The surface that the nanobody covered lay on a bacterial BON domain-containing protein. It comprised a helical stretch rich in arginine and lysine, the loop that followed it, and a second loop from further along the chain.

The target's sequence was: MAGPIDLEVNRQVRKILIRHWIDLGRVLFRSVQGSVTVRGTLERIAGVSEPLTPTIVATIFFELKRAPDVRRLTVDLTNWKEEAGNWKRVEASDITPAAPPSTGVGGTYRIADSTP

The starting nanobody's sequence was: QVQLQESGGGLVEAGGSLRLSCLGSGLVTVFDNVGWFRQAPGKEREFVASILLEDDDTNYADSVKGRFTISRDNAKNTVYLQMSSLKPEDTAVYYCAGANWSGRAVWGQGTQVTVSS

Modelled complex:
Amino acid sequence: MAGPIDLEVNRQVRKILIRHWIDLGRVLFRSVQGSVTVRGTLERIAGVSEPLTPTIVATIFFELKRAPDVRRLTVDLTNWKEEAGNWKRVEASDITPAAPPSTGVGGTYRIADSTP
Amino acid sequence: QVQLQESGGGLVEAGGSLRLSCLGSGLVTVFDNVGWFRQAPGKEREFVASILLEDDDTNYADSVKGRFTISRDNAKNTVYLQMSSLKPEDTAVYYCAGANWSGRAVWGQGTQVTVSS
């Protein structure tokens, strides 16, 4: 269970992502002592035709870095990477094919969506 | 599934005002984020404004800040876009969209706004 500060951080991260129409079913985020990790796939909700651009992605992570009590942000996305301060989409041809993650041991969970 | 219906579009002279409405049964209870997008002929659909229904946090595209205001009326299940100081470049079909955290977006059919110079 995250501590009280991490509950509010997770709420702020969720709000920022929703504000930008991000599909929360494809991204996993978690705060531990203000250290935020964001993993998975950063995409718009299905049916939102305005594309994610490098500028919008930069804006999202700029807002996350500035959110109250965020001390560190680590980003490990399958479809975006930051190079020399610029965001670049990782094309399908650039993605190394991998065996699907084994879901028989636990699968992927979205920890930050539920903060009792 | 909630169906969204836009209204309030029309022809208006530059400098004028319009208020768009987005109505949906259950709109304020089903969605986390409701907003407006627009699409001009030959261009991609672009974000205009949105409101988070949890706390009324609003977001606006730079091109409309200070001129457009998004709001809601929970009793009427309606989200509004008040457009003021309209310019010819605001001419577009305006679409209402709603989504929740589960990644499902719902769109209306659109309403035409035409701003004459």

All structures here were computed, and the effect of each edit was inferred from those predictions rather than measured. Residues were numbered sequentially along each chain, without an antibody numbering scheme.

In the starting model, the binder's Asn33, Phe37, Ser50, Ala97 and Ala99 surrounded the target's Trp21. The binder's second complementarity-determining loop, CDR2, faced the target's Lys15, Ile18 and Arg19, while framework residues met the target's loop from Gly47 to Glu50. Each variant was made from the running best, initially this design, and compared with it.

The first variant changed Val34 to Tyr in CDR1, where valine only grazed the target's Trp21. The predicted comparison was a tie, and the edit was dropped. Tyrosine had equally little contact with Trp21, suggesting that extra bulk here added no useful surface.

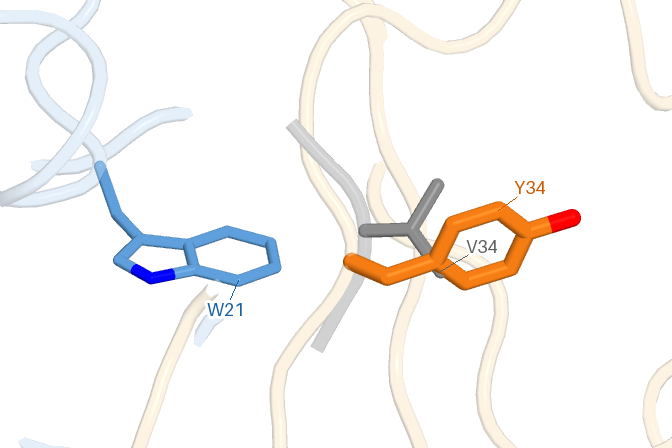
Val34 to Tyr beside the target's Trp21, with the old side chain in gray, the new one in orange and the target in blue. These views use one predicted model apiece and draw its polar contacts as dashes; only those that persist from model to model count as bonds in the text.

In CDR3, Gly98 to Phe replaced another residue at the fringe of the target's Trp21. This left the binder's predicted hold looser, and glycine stayed. Phenylalanine found no steady partner. The binder's Phe47 lost its backbone hydrogen bond to the target's Glu50, and the binder's Trp107 switched its bond from the target's Gly47 to Ala46. The ring may have disturbed how the binder sat without offering anything in return.

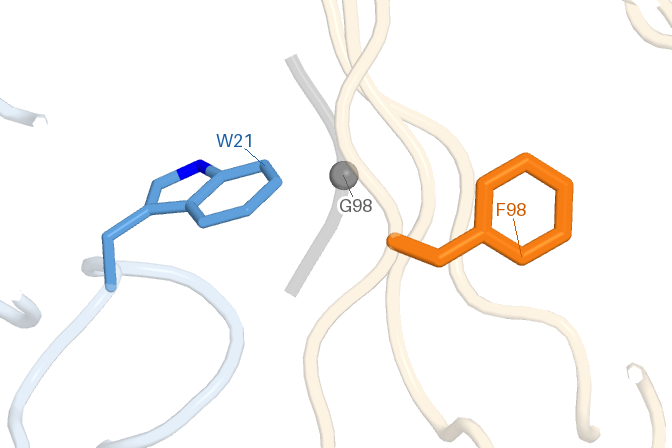
Gly98 to Phe near the target's Trp21.

Asp57 to Trp, Gly103 to Val and Ala105 to Leu came together. Asp57, in CDR2, had a salt bridge to the target's Arg19. The two CDR3 residues lightly touched the target's Ile45 and Ala46, with Gly103 also near its Asp23 and Ala105 near its Val48. Predicted binding became far weaker, and the variant was discarded. The model could not place it reliably, so no new contacts could be read and no single edit blamed.

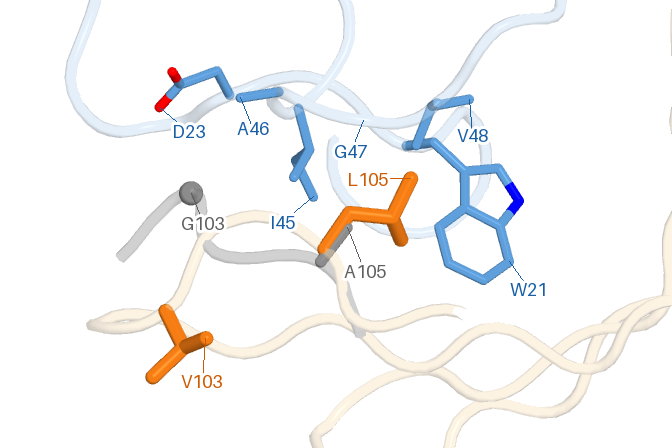
Ala105 to Leu and Gly103 to Val, overlaid on the earlier pose, near the target's Asp23, Ile45, Ala46 and Val48.

The next variant paired Leu52 to Lys in CDR2 with Trp101 to Phe in CDR3. Leucine had rested on the target's Lys15, Ile18 and Arg19, and tryptophan on its Arg14 and Leu24. The pair was computed to be strongly unfavorable and was not kept. No dependable pose emerged. A lysine facing two positive side chains could have been repelled, although the smaller ring at 101 may also have mattered.

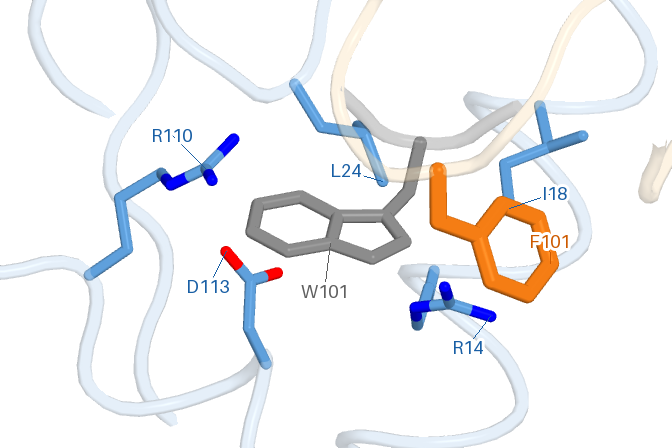
Trp101 to Phe, overlaid on the earlier pose, near the target's Arg14, Ile18 and Leu24.

Gly35 to Asp altered a CDR1 residue that just reached the target's Trp21. The predicted advantage went to the running best by a wide margin, so glycine remained. The variant's placement was uncertain. Plausibly, a side chain here crowded the space that the target's tryptophan needed, and burying a charge would have added to the cost.

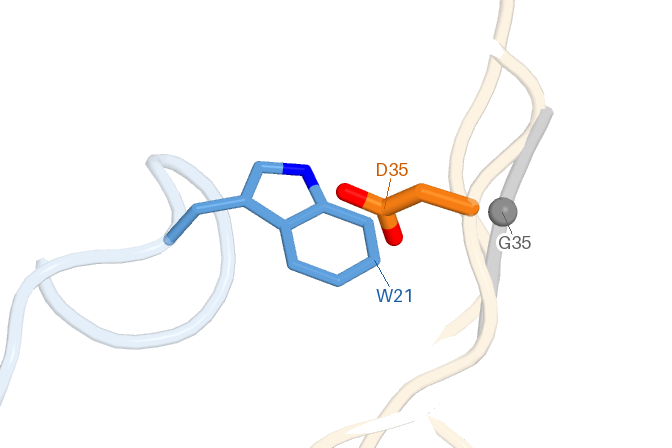
Gly35 to Asp, overlaid on the earlier pose, beside the target's Trp21.

Asp32 to Glu in CDR1 was combined with Ser102 to Tyr in CDR3. The old residues had made only glancing contact with the target's Ile18 and Asp23, respectively. The modelled hold was tighter, and this variant became the running best. Glu32 lay against Ile18, perhaps thanks to its extra methylene, while Tyr102 merely brushed the target's Arg14, Leu24 and Gly25. The pose also shifted, giving new backbone hydrogen bonds from the binder's Arg45 and Trp101 to the target's Ser49 and Arg14. The gain could have come from this resettling as much as from either side chain.

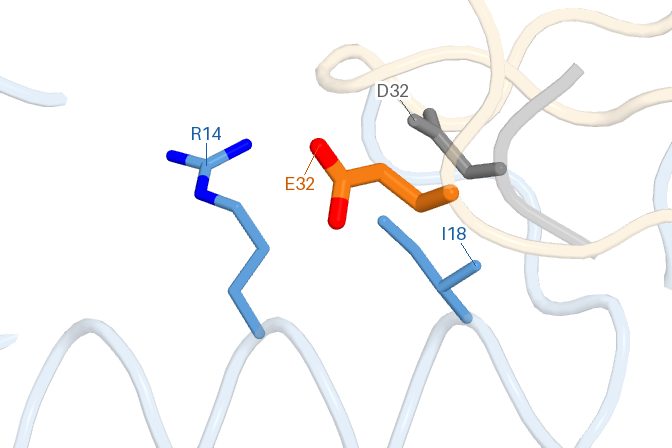
Asp32 to Glu with the target's Arg14 and Ile18.

Gly35 to Met then put an uncharged, flexible side chain in place of the glycine at the edge of the target's Trp21. It made predicted binding much weaker and was rejected. The model found no convincing arrangement of the pair. Since an acid and a hydrophobic residue had both fared badly here, lack of room was a likelier explanation than charge alone.

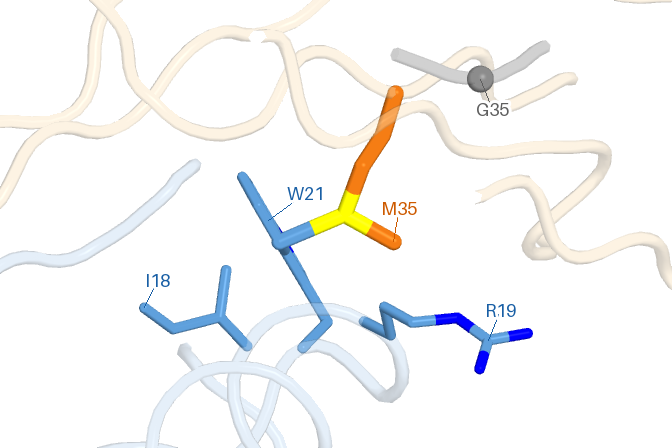
Gly35 to Met near the target's Ile18, Arg19 and Trp21.

Leu52 to Phe and Ala99 to Tyr introduced two rings. In the running best, Leu52 lay on the target's Lys15 and Arg19, and Ala99, in CDR3, on its Trp21. The prediction was favorable, and both edits were carried forward. Phe52 covered Ile18 as well as the two basic residues. Tyr99 reached the target's Ile18, Trp21, Leu24 and Ile45 and hydrogen-bonded to the backbone of its Ile22 and Leu24. Tyrosine seemed suited to this hollow, offering a ring for the nonpolar side chains and a hydroxyl for the backbone. The binder's Glu32 also gained a salt bridge to the target's Arg14, though each edit's share of the improvement was unknown.

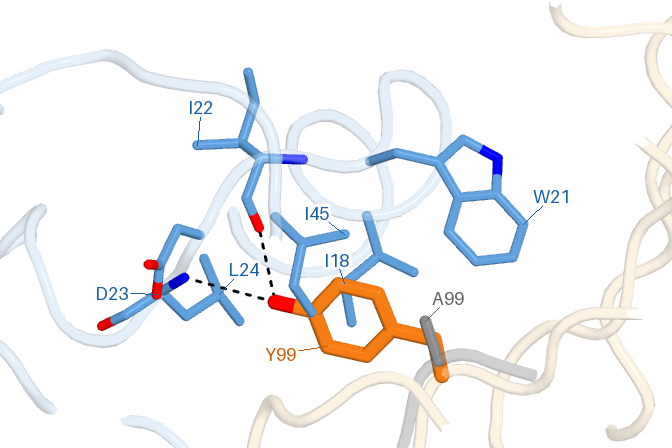
Ala99 to Tyr among the target's Ile18, Trp21, Ile22, Leu24 and Ile45.

Trp101 to Ala shortened a residue whose backbone was hydrogen-bonded to the target's Arg14. The running best had the predicted advantage, and tryptophan was retained. Alanine made no lasting contact, and the binder's Tyr99 lost both its packing and its bond with the target's Leu24. Alanine could in principle have made the same backbone bond, so the effect was probably indirect, through the shape of CDR3.

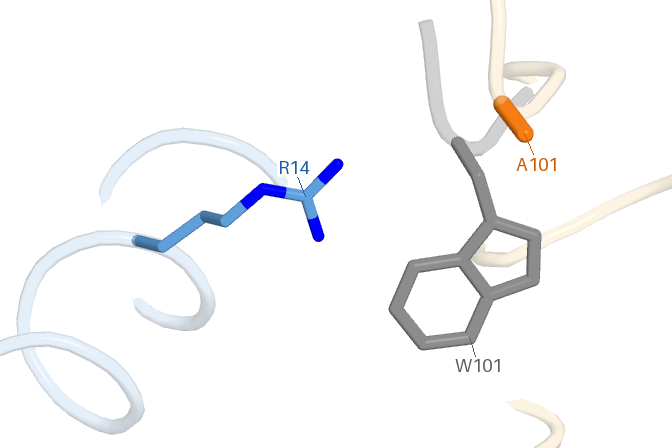
Trp101 to Ala near the target's Arg14.

Glu32 to Asp, Asn33 to Leu and Tyr99 to Met were made at once. Glu32 had paired with the target's Arg14, Asn33 in CDR1 had touched its Ile18, and Tyr99 had filled the hollow beside its Trp21. The predicted hold stayed about as it was, so none was adopted. Asp32 kept the salt bridge, and Leu33 contacted both Ile18 and Trp21. Met99 retained most of the nonpolar contacts but lacked tyrosine's hydrogen bonds. Gains and losses may have cancelled.

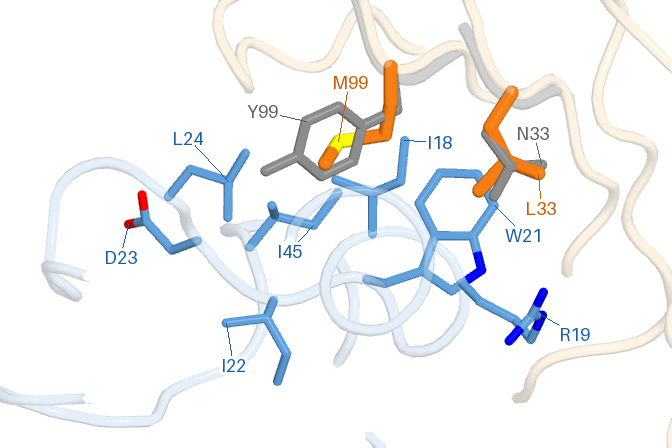
Tyr99 to Met and Asn33 to Leu around the target's Ile18, Trp21, Leu24 and Ile45.

Asn33 to Trp and Phe52 to Asp changed two residues lying on the target's Ile18, with Phe52 also spanning its Lys15 and Arg19. Binding was predicted to be far weaker, and the variant was set aside. It had no trustworthy pose. Tryptophan may have been too large, or aspartate, despite its complementary charge, may have been a poor cover for Ile18 and the hydrocarbon stems of the basic residues.

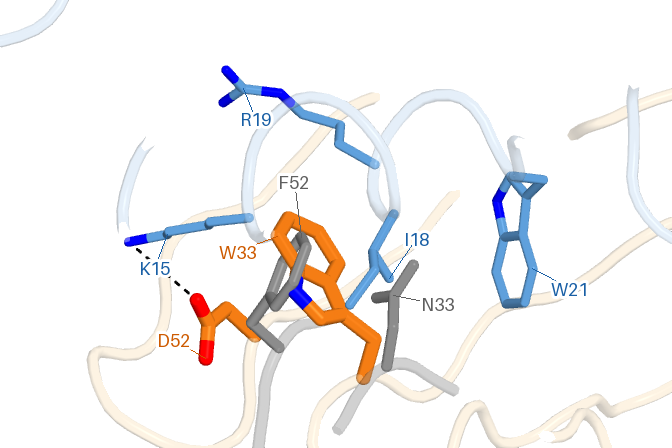
Asn33 to Trp and Phe52 to Asp, overlaid on the earlier pose, with the target's Lys15, Ile18, Arg19 and Trp21.

Ala105 to Tyr enlarged a CDR3 residue that sat against the target's Ile45. Its computed effect was favorable, giving a new running best. Tyrosine lay across the target's Ile45 and Ala46 and hydrogen-bonded to the Ala46 backbone, while the binder's Trp107 also reached Ile45. Fuller coverage of this loop probably explained the gain.

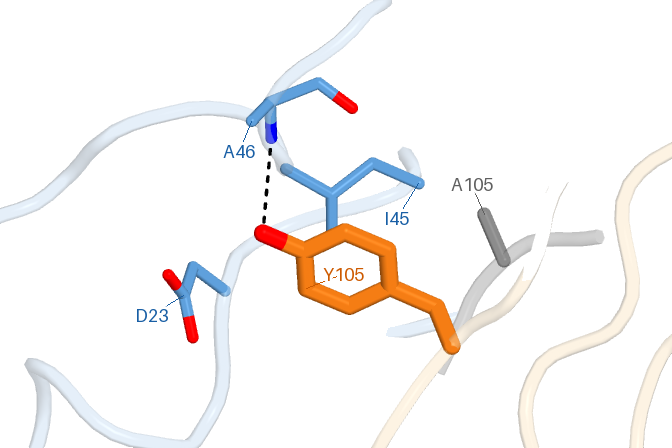
Ala105 to Tyr with the target's Asp23, Ile45 and Ala46.

Another variant combined Asp57 to Trp, Asn59 to Glu and Trp101 to Asp. Asp57 had formed salt bridges with the target's Lys15 and Arg19, Asn59 in CDR2 had touched that arginine, and Trp101 had its backbone bond to the target's Arg14. The prediction was a tie, leaving the running best unchanged. Trp57 rested on Arg19, Glu59 had no steady partner, and Asp101 skimmed the target's Arg14, Ile18 and Leu24. A new salt bridge from the binder's Glu54 to Lys15 may have offset some losses. Neither Asp57 nor Trp101 appeared indispensable in this setting.

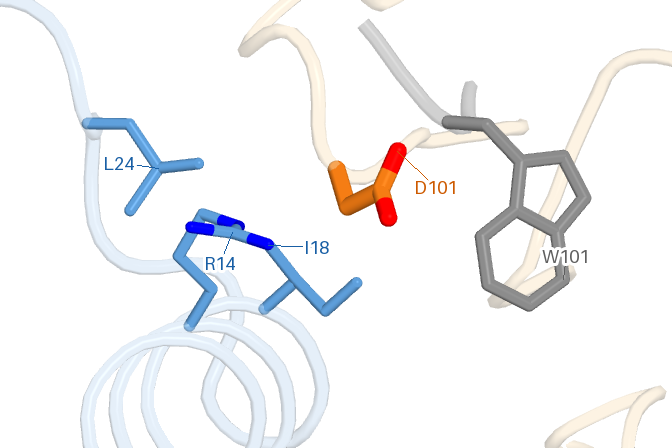
Trp101 to Asp, with the old binder overlaid on the new pose, near the target's Arg14, Ile18 and Leu24.

Asn33 to Leu was next joined by Gly103 to Asn and Tyr105 to Ala. Asn33 had contacted the target's Ile18 and Trp21 and bonded to the Ile18 backbone, Gly103 had grazed its Arg14, and Tyr105 had covered its Ile45 and Ala46. The modelled hold was tighter, and all three edits entered the running best. Leu33 offered a nonpolar surface to Ile18 and Trp21, while Asn103 hydrogen-bonded to Arg14 and lay against the target's Leu24. Ala105 kept only the Ile45 contact. Since alanine had earlier done worse than tyrosine there, the gain probably came from position 33, position 103 or both.

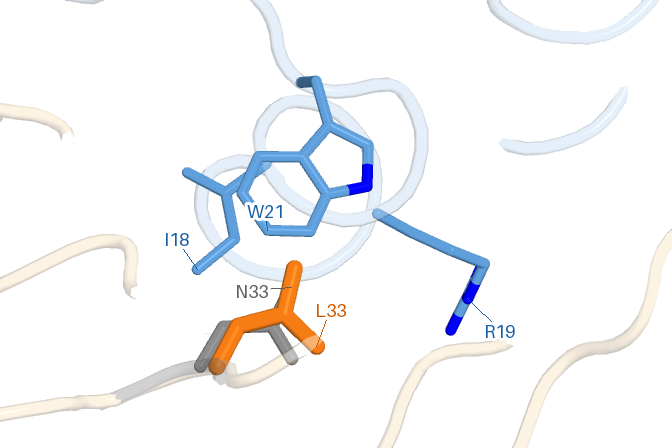
Asn33 to Leu beside the target's Ile18, Arg19 and Trp21.

Val28 to Ile in CDR1 and Leu53 to Ile in CDR2 altered residues with no regular target contact. They came with Asn103 to Arg, at the residue touching the target's Arg14 and Leu24. Predicted binding was essentially no different, and the edits were left behind. Both isoleucines stayed clear of the target, and Arg103 only brushed its Ile45. A new salt bridge from the binder's Arg45 to the target's Glu50 may have compensated for the lost asparagine contacts.

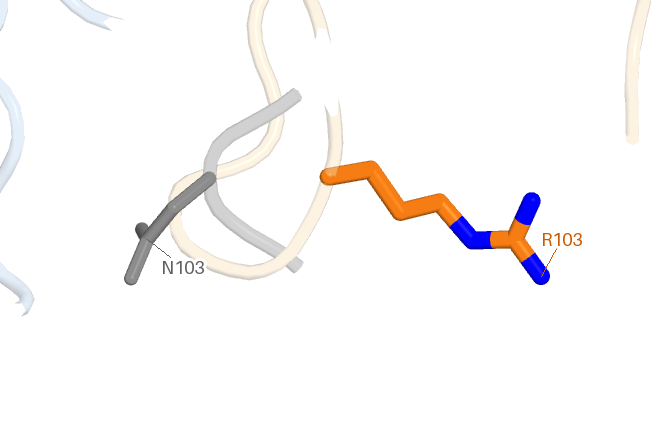
Asn103 to Arg, with the old binder overlaid on the new pose and no target residue close enough to be drawn.

Leu33 to Glu, Asp55 to Arg and Asp57 to His changed three charges or polarities together. Leucine had covered the target's Ile18 and Trp21, both CDR2 aspartates had paired with its Lys15, and Asp57 also with its Arg19. The combination was predicted to be highly unfavorable and was discarded. Without a reliable pose, two explanations remained plausible: an acid now faced a nonpolar patch, and CDR2 had traded negative charge for positive opposite a basic helix.

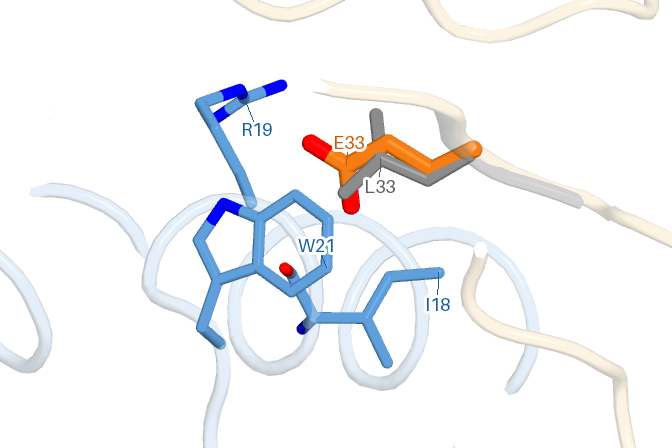
Leu33 to Glu, overlaid on the earlier pose, near the target's Ile18, Arg19 and Trp21.

Glu32 to Val and Tyr99 to Val replaced the salt-bridge partner of the target's Arg14 and the ring lying among its Ile18, Trp21 and Ile45. The predicted advantage lay with the running best, which was kept. Val32 touched only Ile18, and Val99 only Trp21 and Ile45. The binder's Asn103 took over the bonds to the backbone of the target's Ile22 and Leu24 but gave up Arg14. The lost charge pair, the less well filled hollow or both probably accounted for the decline.

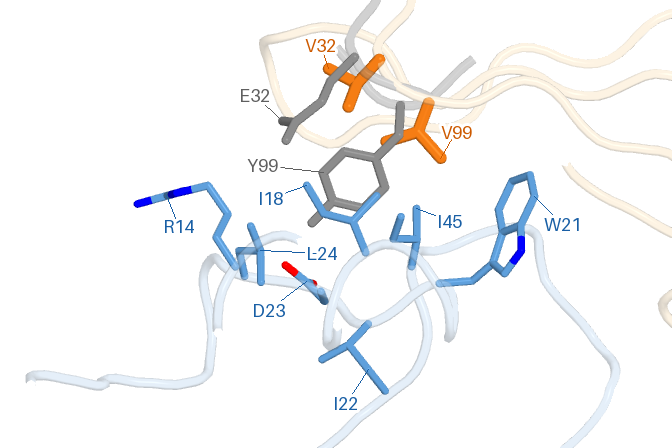
Tyr99 to Val and Glu32 to Val with the target's Arg14, Ile18, Trp21, Leu24 and Ile45.

The best design overall carried Asp32 to Glu, Asn33 to Leu, Leu52 to Phe, Ala99 to Tyr, Ser102 to Tyr and Gly103 to Asn, with position 105 back at alanine. It was predicted to bind far better than the start, and its interface was modelled with confidence.

Its sequence was: QVQLQESGGGLVEAGGSLRLSCLGSGLVTVFELVGWFRQAPGKEREFVASIFLEDDDTNYADSVKGRFTISRDNAKNTVYLQMSSLKPEDTAVYYCAGYNWYNRAVWGQGTQVTVSS

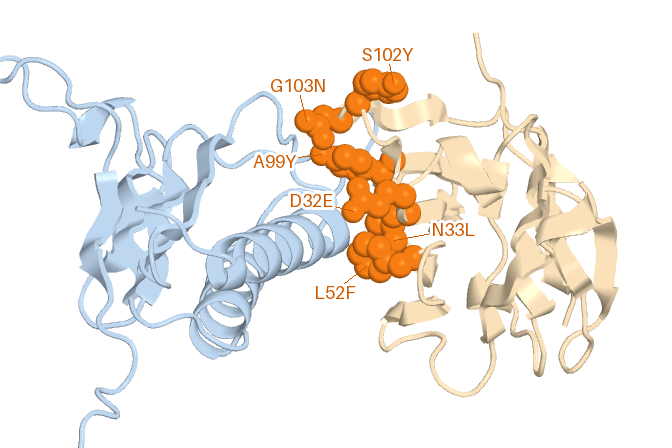
The final complex, with the target in pale blue, the binder in pale orange and side chains that differ from the start as orange spheres.

The predictions favored, above all, a close nonpolar fit around the target's Ile18 and Trp21. The binder supplied it with Leu33, Phe37, Phe52, Ala97 and a long side chain at 99, where tyrosine could also bond to the target's backbone. Around that core, the favored design set acids at 32, 55 and 57 against the target's Arg14, Lys15 and Arg19, and a polar Asn103 beside Arg14. Its framework Arg45, Phe47 and Trp107 held the target's second loop, where either alanine or tyrosine at 105 could meet the target's Ile45.

The clearest things to avoid, on these predictions, were replacing Gly35, putting a large ring at 98 and cutting Trp101 down to alanine. Charged residues at 33 or 52, and positive charge facing the basic helix, also looked unfavorable, though that evidence came only from variants with several edits.